Interviewer: How does an antibody grip a largely helical surface where acidic and basic side chains mingle with small greasy patches? That is the problem posed by this UPF0033 domain-containing protein from Bacteroidales.

The target sequence is: MTLIDTKGQLCPAPLILAKKGIQEAAQGEEIEILTDNETSFHNLKNYLKELKLTPTITKQENVHILKLYKTDTLVDELNPASFCETPIKPTYVVAIKSEFMGTGDDEIGHLLMEAFLDSLLESDKLPSAILLYNSGVKIALKETVTARSLQELENIGVPIYACGKCLEYYNVKEMIAVGMISNMFSITKLLTEAGHVIYP

The starting heavy and light variable domains are: VH: EVQLLESGGGLVQPGGSLRLSCAASGITFKRRTDMYWVRQAPGKGLEWIGSITFTKHALTYYADSAKGRFTISRDNSKNTLYLQMNSLRAEDTAVYYCARSDKEYYYGMDLWGQGTLVTVSS VL: DIQMTQSPSSLSASVGDRVTITCQASESVSWSWFAWYQQKPGKAPKLLIYRASSLESGVPSRFSGSGSGTDFTLTISSLQPEDFATYYCQQIWDLKTQTATFGGGTKVEIK

Co-folded model of the target and the binder:
Amino acid sequence: MTLIDTKGQLCPAPLILAKKGIQEAAQGEEIEILTDNETSFHNLKNYLKELKLTPTITKQENVHILKLYKTDTLVDELNPASFCETPIKPTYVVAIKSEFMGTGDDEIGHLLMEAFLDSLLESDKLPSAILLYNSGVKIALKETVTARSLQELENIGVPIYACGKCLEYYNVKEMIAVGMISNMFSITKLLTEAGHVIYP
Amino acid sequence: EVQLLESGGGLVQPGGSLRLSCAASGITFKRRTDMYWVRQAPGKGLEWIGSITFTKHALTYYADSAKGRFTISRDNSKNTLYLQMNSLRAEDTAVYYCARSDKEYYYGMDLWGQGTLVTVSS
Amino acid sequence: DIQMTQSPSSLSASVGDRVTITCQASESVSWSWFAWYQQKPGKAPKLLIYRASSLESGVPSRFSGSGSGTDFTLTISSLQPEDFATYYCQQIWDLKTQTATFGGGTKVEIK
């Protein structure tokens, strides 16, 4: 068994150590790679995938353990440092601050919001959340066409969060038909942690 | 000139299976155009069986009487809606209609087929 | 499931009469997804009213709908010979369950 311990190390060191360890292992030998960093873990997974190696992955406490067996696959042609990538494509959230898309005439603004939500349903990349605050909470109420679009988005895995104080301010808390009632602290956290925020 | 035509009805034994088709002609499906199956037992009222949305996600919804036994699907290349019915019972005997909603942002079944009869009998 | 109760289940009327049909839901339903249909024997249903009060294209203006919450009404202001049929109310999309429900029907017969 060859142990490749990359705990406490940052890119590119974990990938260089992994390449070296795999090169030095005997054919059919078990190889175990340790990392304590989520970025290194994802970079190692991508590196191994390009080598066509499929590790068995476990986690003990804060350590990822990638276990695999040396095969005939040659590893020499890939530069491991080039796999210092971000671990996941950036997520995005949609923050809806008004029942109208954009500013201008209310009638067209409302029609544009309806069309925007329907366009999200057809999108190849869905948001990680939809956040409703201020008058934006009104698009989740009973009797709105937008509430059905939001329900369909929720059914395909997009969480909907509505500002509870906003619902109370407009006296419509009993009329909410879709989504979860949330607070500004939680909404702010989702905004600050998103890779990108869209304001329609 | 826009029409829906159901087919595939007939006599089937209890516990059997049957697949209904609904062919659309002269129709272009629009965003938020939903399709429906509705049945009507002889001498009885209308009963909604299920729906399928026309987005690429093709979400399906079913009445309690259909859940676990019936499956709605569609083939966009053939402009055809399907109802797969399994574990059929005598109370499933009905005329089966397909219907659609074509009004963007408005919900009513504005186009219906003529129906196909399914008889479940020993 | 939401229960939709139509009243009356049948009625007899003469040409020219004003006809009122009611539909009561067991719990509040969205007027945005409330509809009325007409069905003649051996024929498929035909949409009359959508969104509780909006008239479908080609439907005569003698038909009207109203209501919200649990109580909905279809009115025929002056009954015509072609209006003798069975009428159904429907809610088409329950936001809680994504289900639809028809009423039991009201048969309008010639007196």

Designer: Every structure and outcome here is computed, with no measured affinity behind it. Numbering runs sequentially along each chain.

Interviewer: We begin with K to D at heavy position 56, in CDR-H2. The starting design has no reliable pose, so the lysine's partners are unknown. Is this a stronger or weaker candidate?

Designer: Weaker, the prediction suggests. The pose stays uncertain, so contacts cannot explain the cost of reversing this charge.

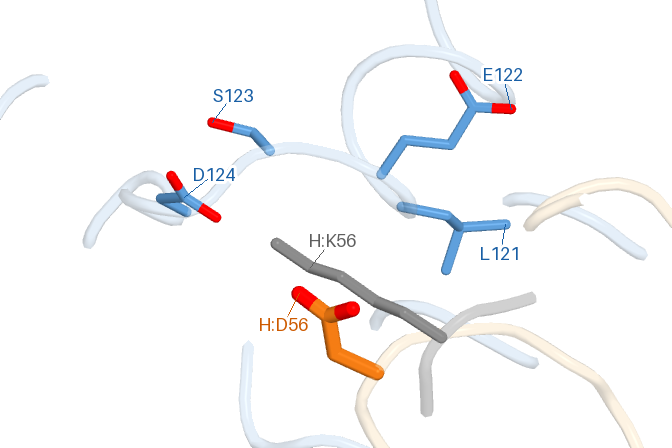
Heavy K56D near target L121 to D124, with the old side chain gray, the new one orange and target residues blue. Dashes in these pictures mark polar contacts in a single prediction; only those that persist from model to model count as bonds in the text.

Interviewer: What would you expect from T to Y at heavy 53, K to H at heavy 56 and S to Y at light 30, again without known partners?

Designer: Likely weaker binding. Each adds a ring, but no dependable pose emerges to single out a cause.

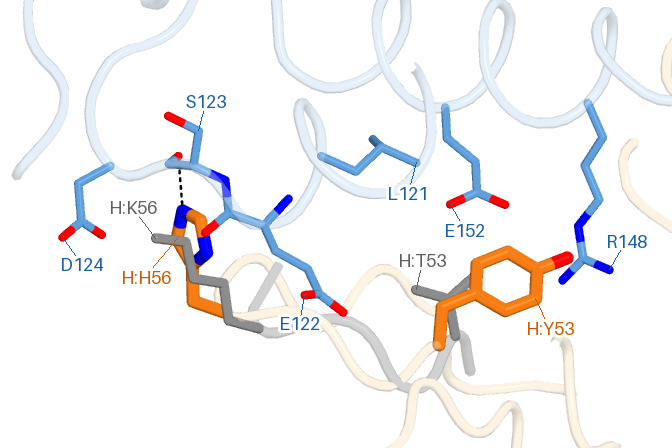
Heavy K56H and T53Y, with target E122, D124, R148 and E152.

Interviewer: Where do D to K at heavy 34, L to F at heavy 59 and S to N at light 32 put us, from that same uncertain start?

Designer: Behind the parent, as predicted. The placement is still too doubtful to say why.

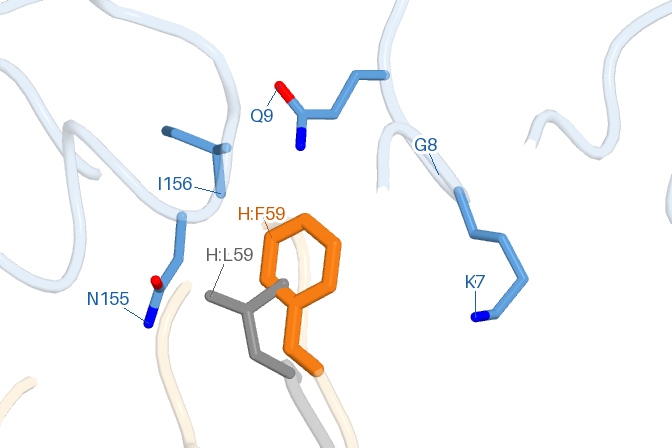
Heavy L59F with target K7 to Q9, N155 and I156, the old binder overlaid on the new pose.

Interviewer: Take T to S at heavy 55, also without established contacts. Stronger or weaker?

Designer: Stronger in the prediction, and it becomes the parent. A pose now emerges, with the serine grazing target E122. Shedding a methyl group may let the loop settle, though so faint a contact explains little.

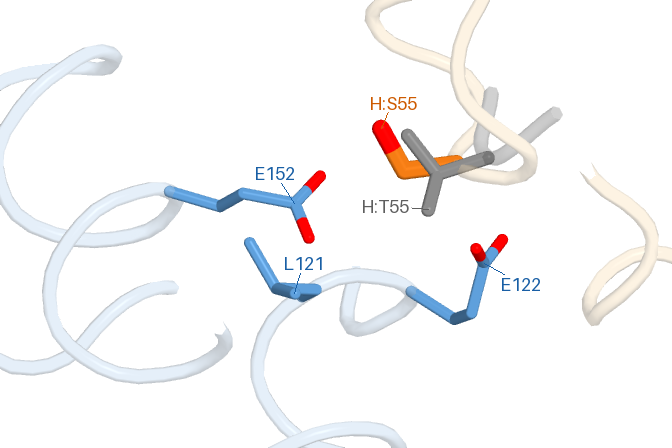
Heavy T55S, with target L121, E122 and E152.

Interviewer: In CDR-L3, light L95 rests against target K142, A147 and R148, and its backbone hydrogen-bonds to Q151. What do you expect from L to F?

Designer: Much stronger predicted binding, so this is carried forward too. The phenylalanine keeps those contacts and also lies against Q151 and A177. Its flat, nonpolar ring probably fills the space among the alanines and longer side chains more fully. Heavy T53 and S55 also gain hydrogen bonds to target E152.

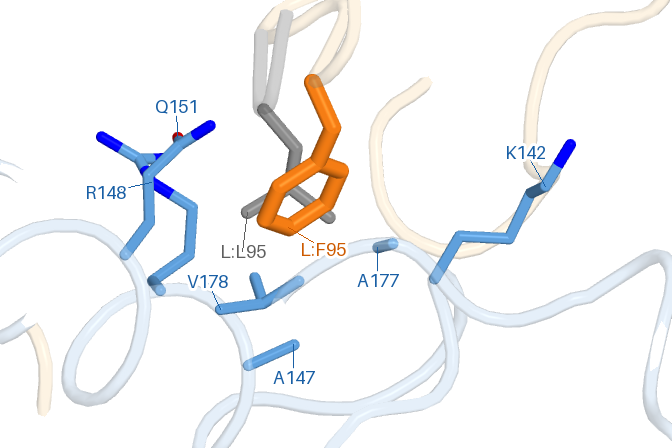
Light L95F among target K142, A147, R148, Q151 and A177.

Interviewer: Light S32 hydrogen-bonds to the side chain and backbone of target E143. Where does S to P stand?

Designer: Level in the prediction, so the parent stays. Proline touches E143 without those bonds. Perhaps they add little, or a stiffer loop compensates.

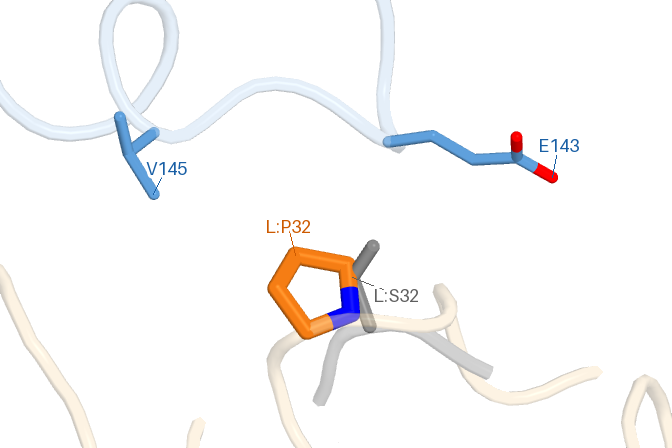
Light S32P, with target E143 and V145.

Interviewer: Next come heavy L to D at 59, Y to M at 106 and Y to V at 107. L59 lies against target E152, N155 and I156, Y106 meets V145, and Y107 has no stable partner. Stronger or weaker?

Designer: Far weaker, by prediction. Methionine still meets V145 and valine stays unengaged, but aspartate only brushes I156. Heavy T53 and S55 lose their bonds to E152, although heavy K103 gains a salt bridge there. An acid replacing a greasy group beside E152 is a plausible culprit, but this round cannot isolate it.

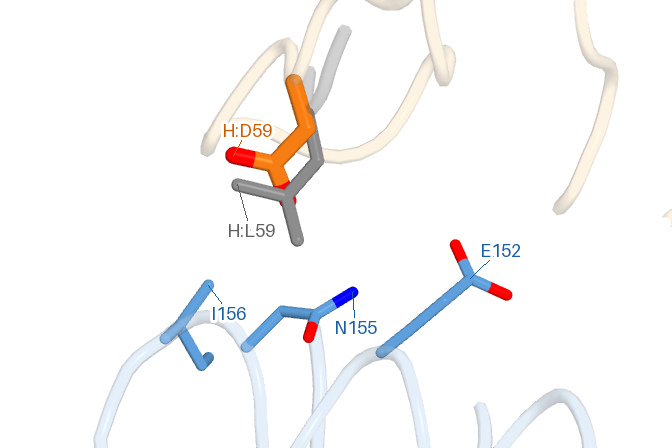
Heavy L59D, with target E152, N155 and I156.

Interviewer: Heavy K103, in CDR-H3, only skims target D118, V145, R148 and S149. What would K to A do?

Designer: Probably weaken binding. Alanine makes no lasting contact, and light Q98 loses its hydrogen bond to target N155, while heavy Y106 gains contact with R148. The lysine may help position its neighbors.

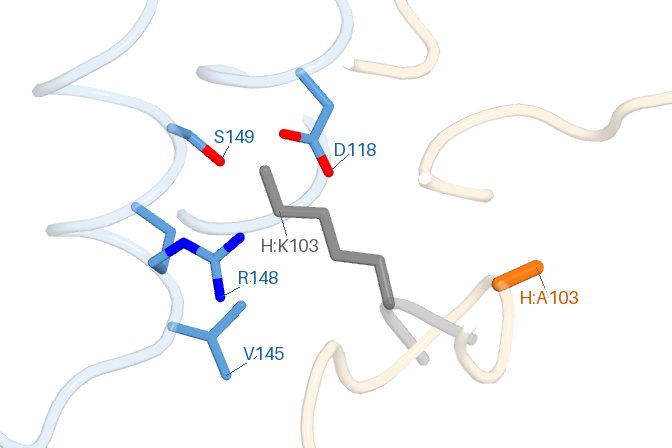
Heavy K103A, with target D118, V145, R148 and S149.

Interviewer: Consider K to R at heavy 103, with W to Y at light 33 and 93. Both tryptophans flank target R148. W33 also covers V145 and bonds to the K142 backbone, while W93 bonds to Q151. Where does that stand?

Designer: Behind, in the prediction. Arginine just grazes V145 and S149. Both tyrosines keep R148, but Y33 leaves V145 and bonds to the T144 backbone instead, and light 93 and 95 lose their bonds to Q151. Tryptophan's broader ring may fit better, though the arginine could share the blame.

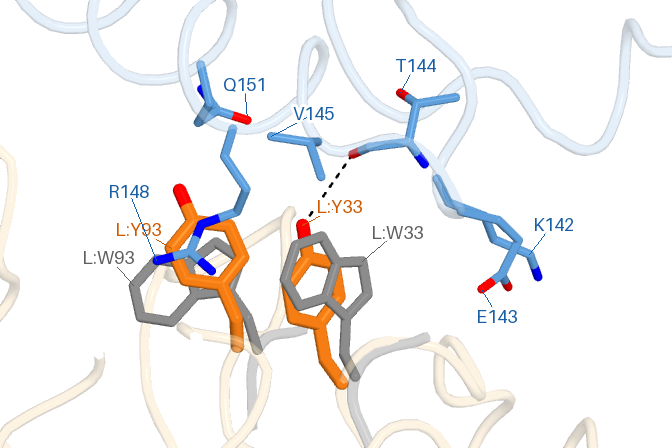
Light W33Y and W93Y, with target K142, T144, V145, R148 and Q151.

Interviewer: Now heavy D to L at 34, F to N at 54 and K to E at 103. D34 forms a salt bridge with target R148, F54 leans on D118, and K103 has its light contacts. Stronger or weaker?

Designer: Much weaker, as modelled. Leucine hardly reaches R148, the other two disengage, and light Q98 loses its bond to N155. Leaving R148 without its acidic partner probably hurts, but removing K103 was already costly alone.

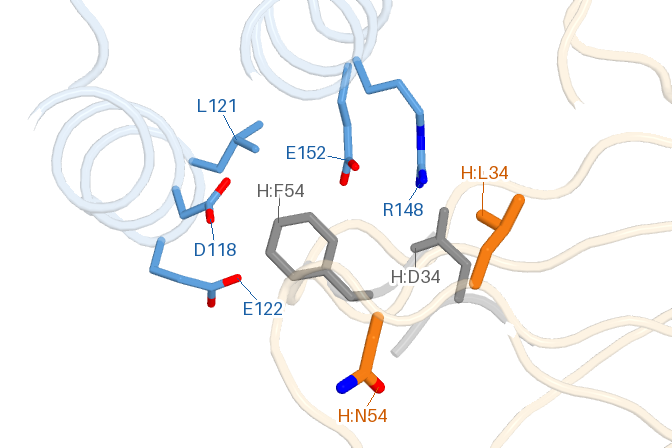
Heavy F54N and D34L, with target D118, E122, R148 and E152.

Interviewer: What do you expect from F to G at heavy 54 alone, taking that ring off D118?

Designer: Roughly unchanged predicted binding, so it is not adopted. Glycine has no steady partner, while heavy R31 now meets target E122 and heavy Y106 meets R148. The ring seems dispensable, perhaps because a carboxylate offers it little.

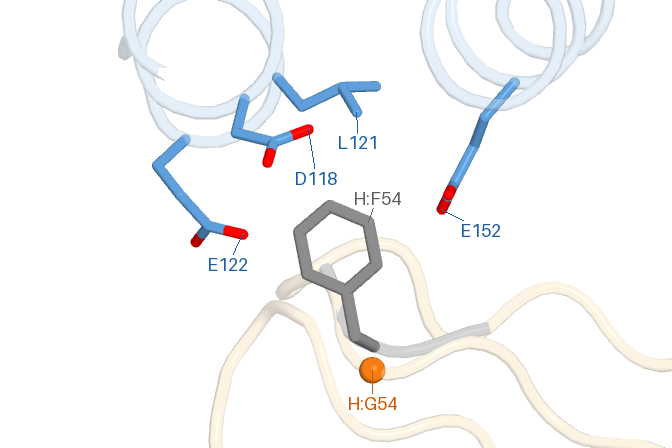
Heavy F54G, with target D118, L121, E122 and E152.

Interviewer: Light S30 hydrogen-bonds to target E143. Where does S to R land?

Designer: Behind the parent in predicted binding. Arginine forms a salt bridge with E143 and touches K142. However, heavy T53 and S55 lose their bonds to target E152, heavy L59 leaves N155, and heavy D34 comes close to the like-charged E152. The local gain seems to shift the whole fit unfavorably.

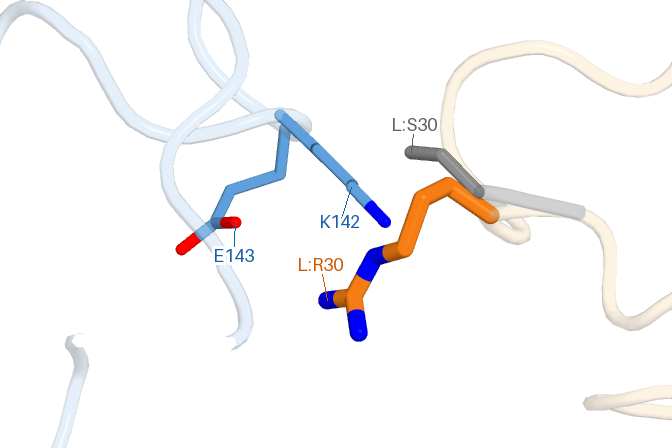
Light S30R, with target K142 and E143.

Interviewer: Light F95 contacts target K142, A147, R148, Q151 and A177. Is F to Y stronger or weaker?

Designer: Weaker, the prediction says. Tyrosine keeps only K142 and A177. Despite some new contacts nearby, light W93 and Q98 lose their hydrogen bonds to target Q151 and N155. The hydroxyl probably makes the ring too long or too polar for this spot.

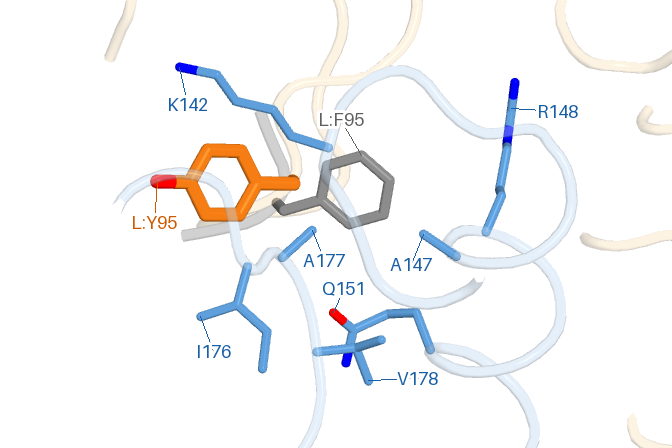
Light F95Y among target K142, A147, R148, Q151 and A177.

Interviewer: What would you expect from heavy R to S at 31, F to G at 54 and Y to R at 105? F54 leans on target D118, and the others have no consistent partner.

Designer: Probably stronger binding, and all three are kept. Serine settles against D118, while glycine and arginine make no stable contact. G54 alone was neutral, so the gain presumably needs at least one of the others, but the contacts cannot say which.

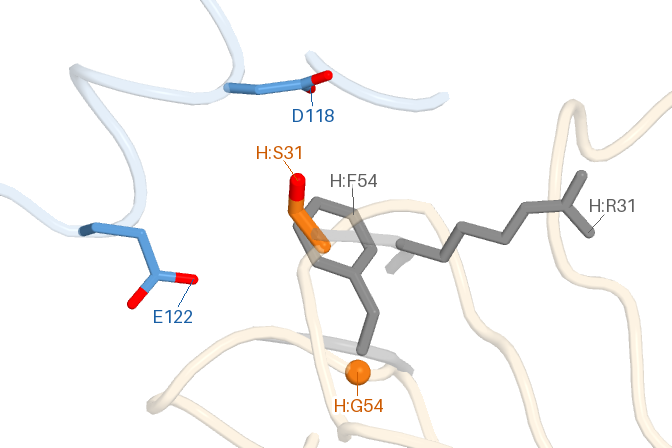
Heavy R31S and F54G with target D118 and E122, the old binder overlaid on the new pose.

Interviewer: Which design comes out best overall?

Designer: That one, combining heavy S31, G54, S55 and R105 with light F95. It has a confident modelled interface and is predicted to bind far better than the start.

Its sequences are: VH: EVQLLESGGGLVQPGGSLRLSCAASGITFKSRTDMYWVRQAPGKGLEWIGSITGSKHALTYYADSAKGRFTISRDNSKNTLYLQMNSLRAEDTAVYYCARSDKERYYGMDLWGQGTLVTVSS VL: DIQMTQSPSSLSASVGDRVTITCQASESVSWSWFAWYQQKPGKAPKLLIYRASSLESGVPSRFSGSGSGTDFTLTISSLQPEDFATYYCQQIWDFKTQTATFGGGTKVEIK

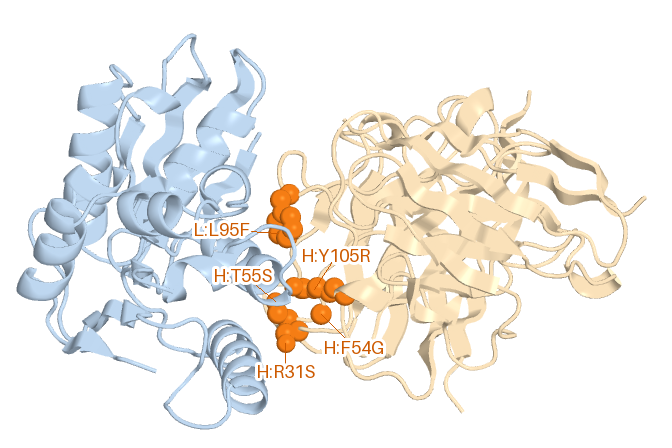
The final complex, with the target pale blue, the binder pale orange and side chains that differ from the start as orange spheres.

Interviewer: So what does this target want from a binder?

Designer: The predictions favor aromatic cover around target R148, with phenylalanine at light 95 reaching A147 and A177, tryptophans at light 33 and 93, and an acid at heavy 34 to pair with the arginine. They favor small hydroxyl side chains at heavy 53 and 55 for target E152, and leucine at heavy 59 against I156. In the final model, heavy R32 and K56 pair with target D118 and D124, heavy H57 covers L121, and heavy Y61 and light Q98 hydrogen-bond to N155, although most of these were never varied.

They argue against an acid at heavy 56, tyrosine at light 95, replacing heavy K103, and a new salt bridge at light 30 that comes at the expense of contacts elsewhere.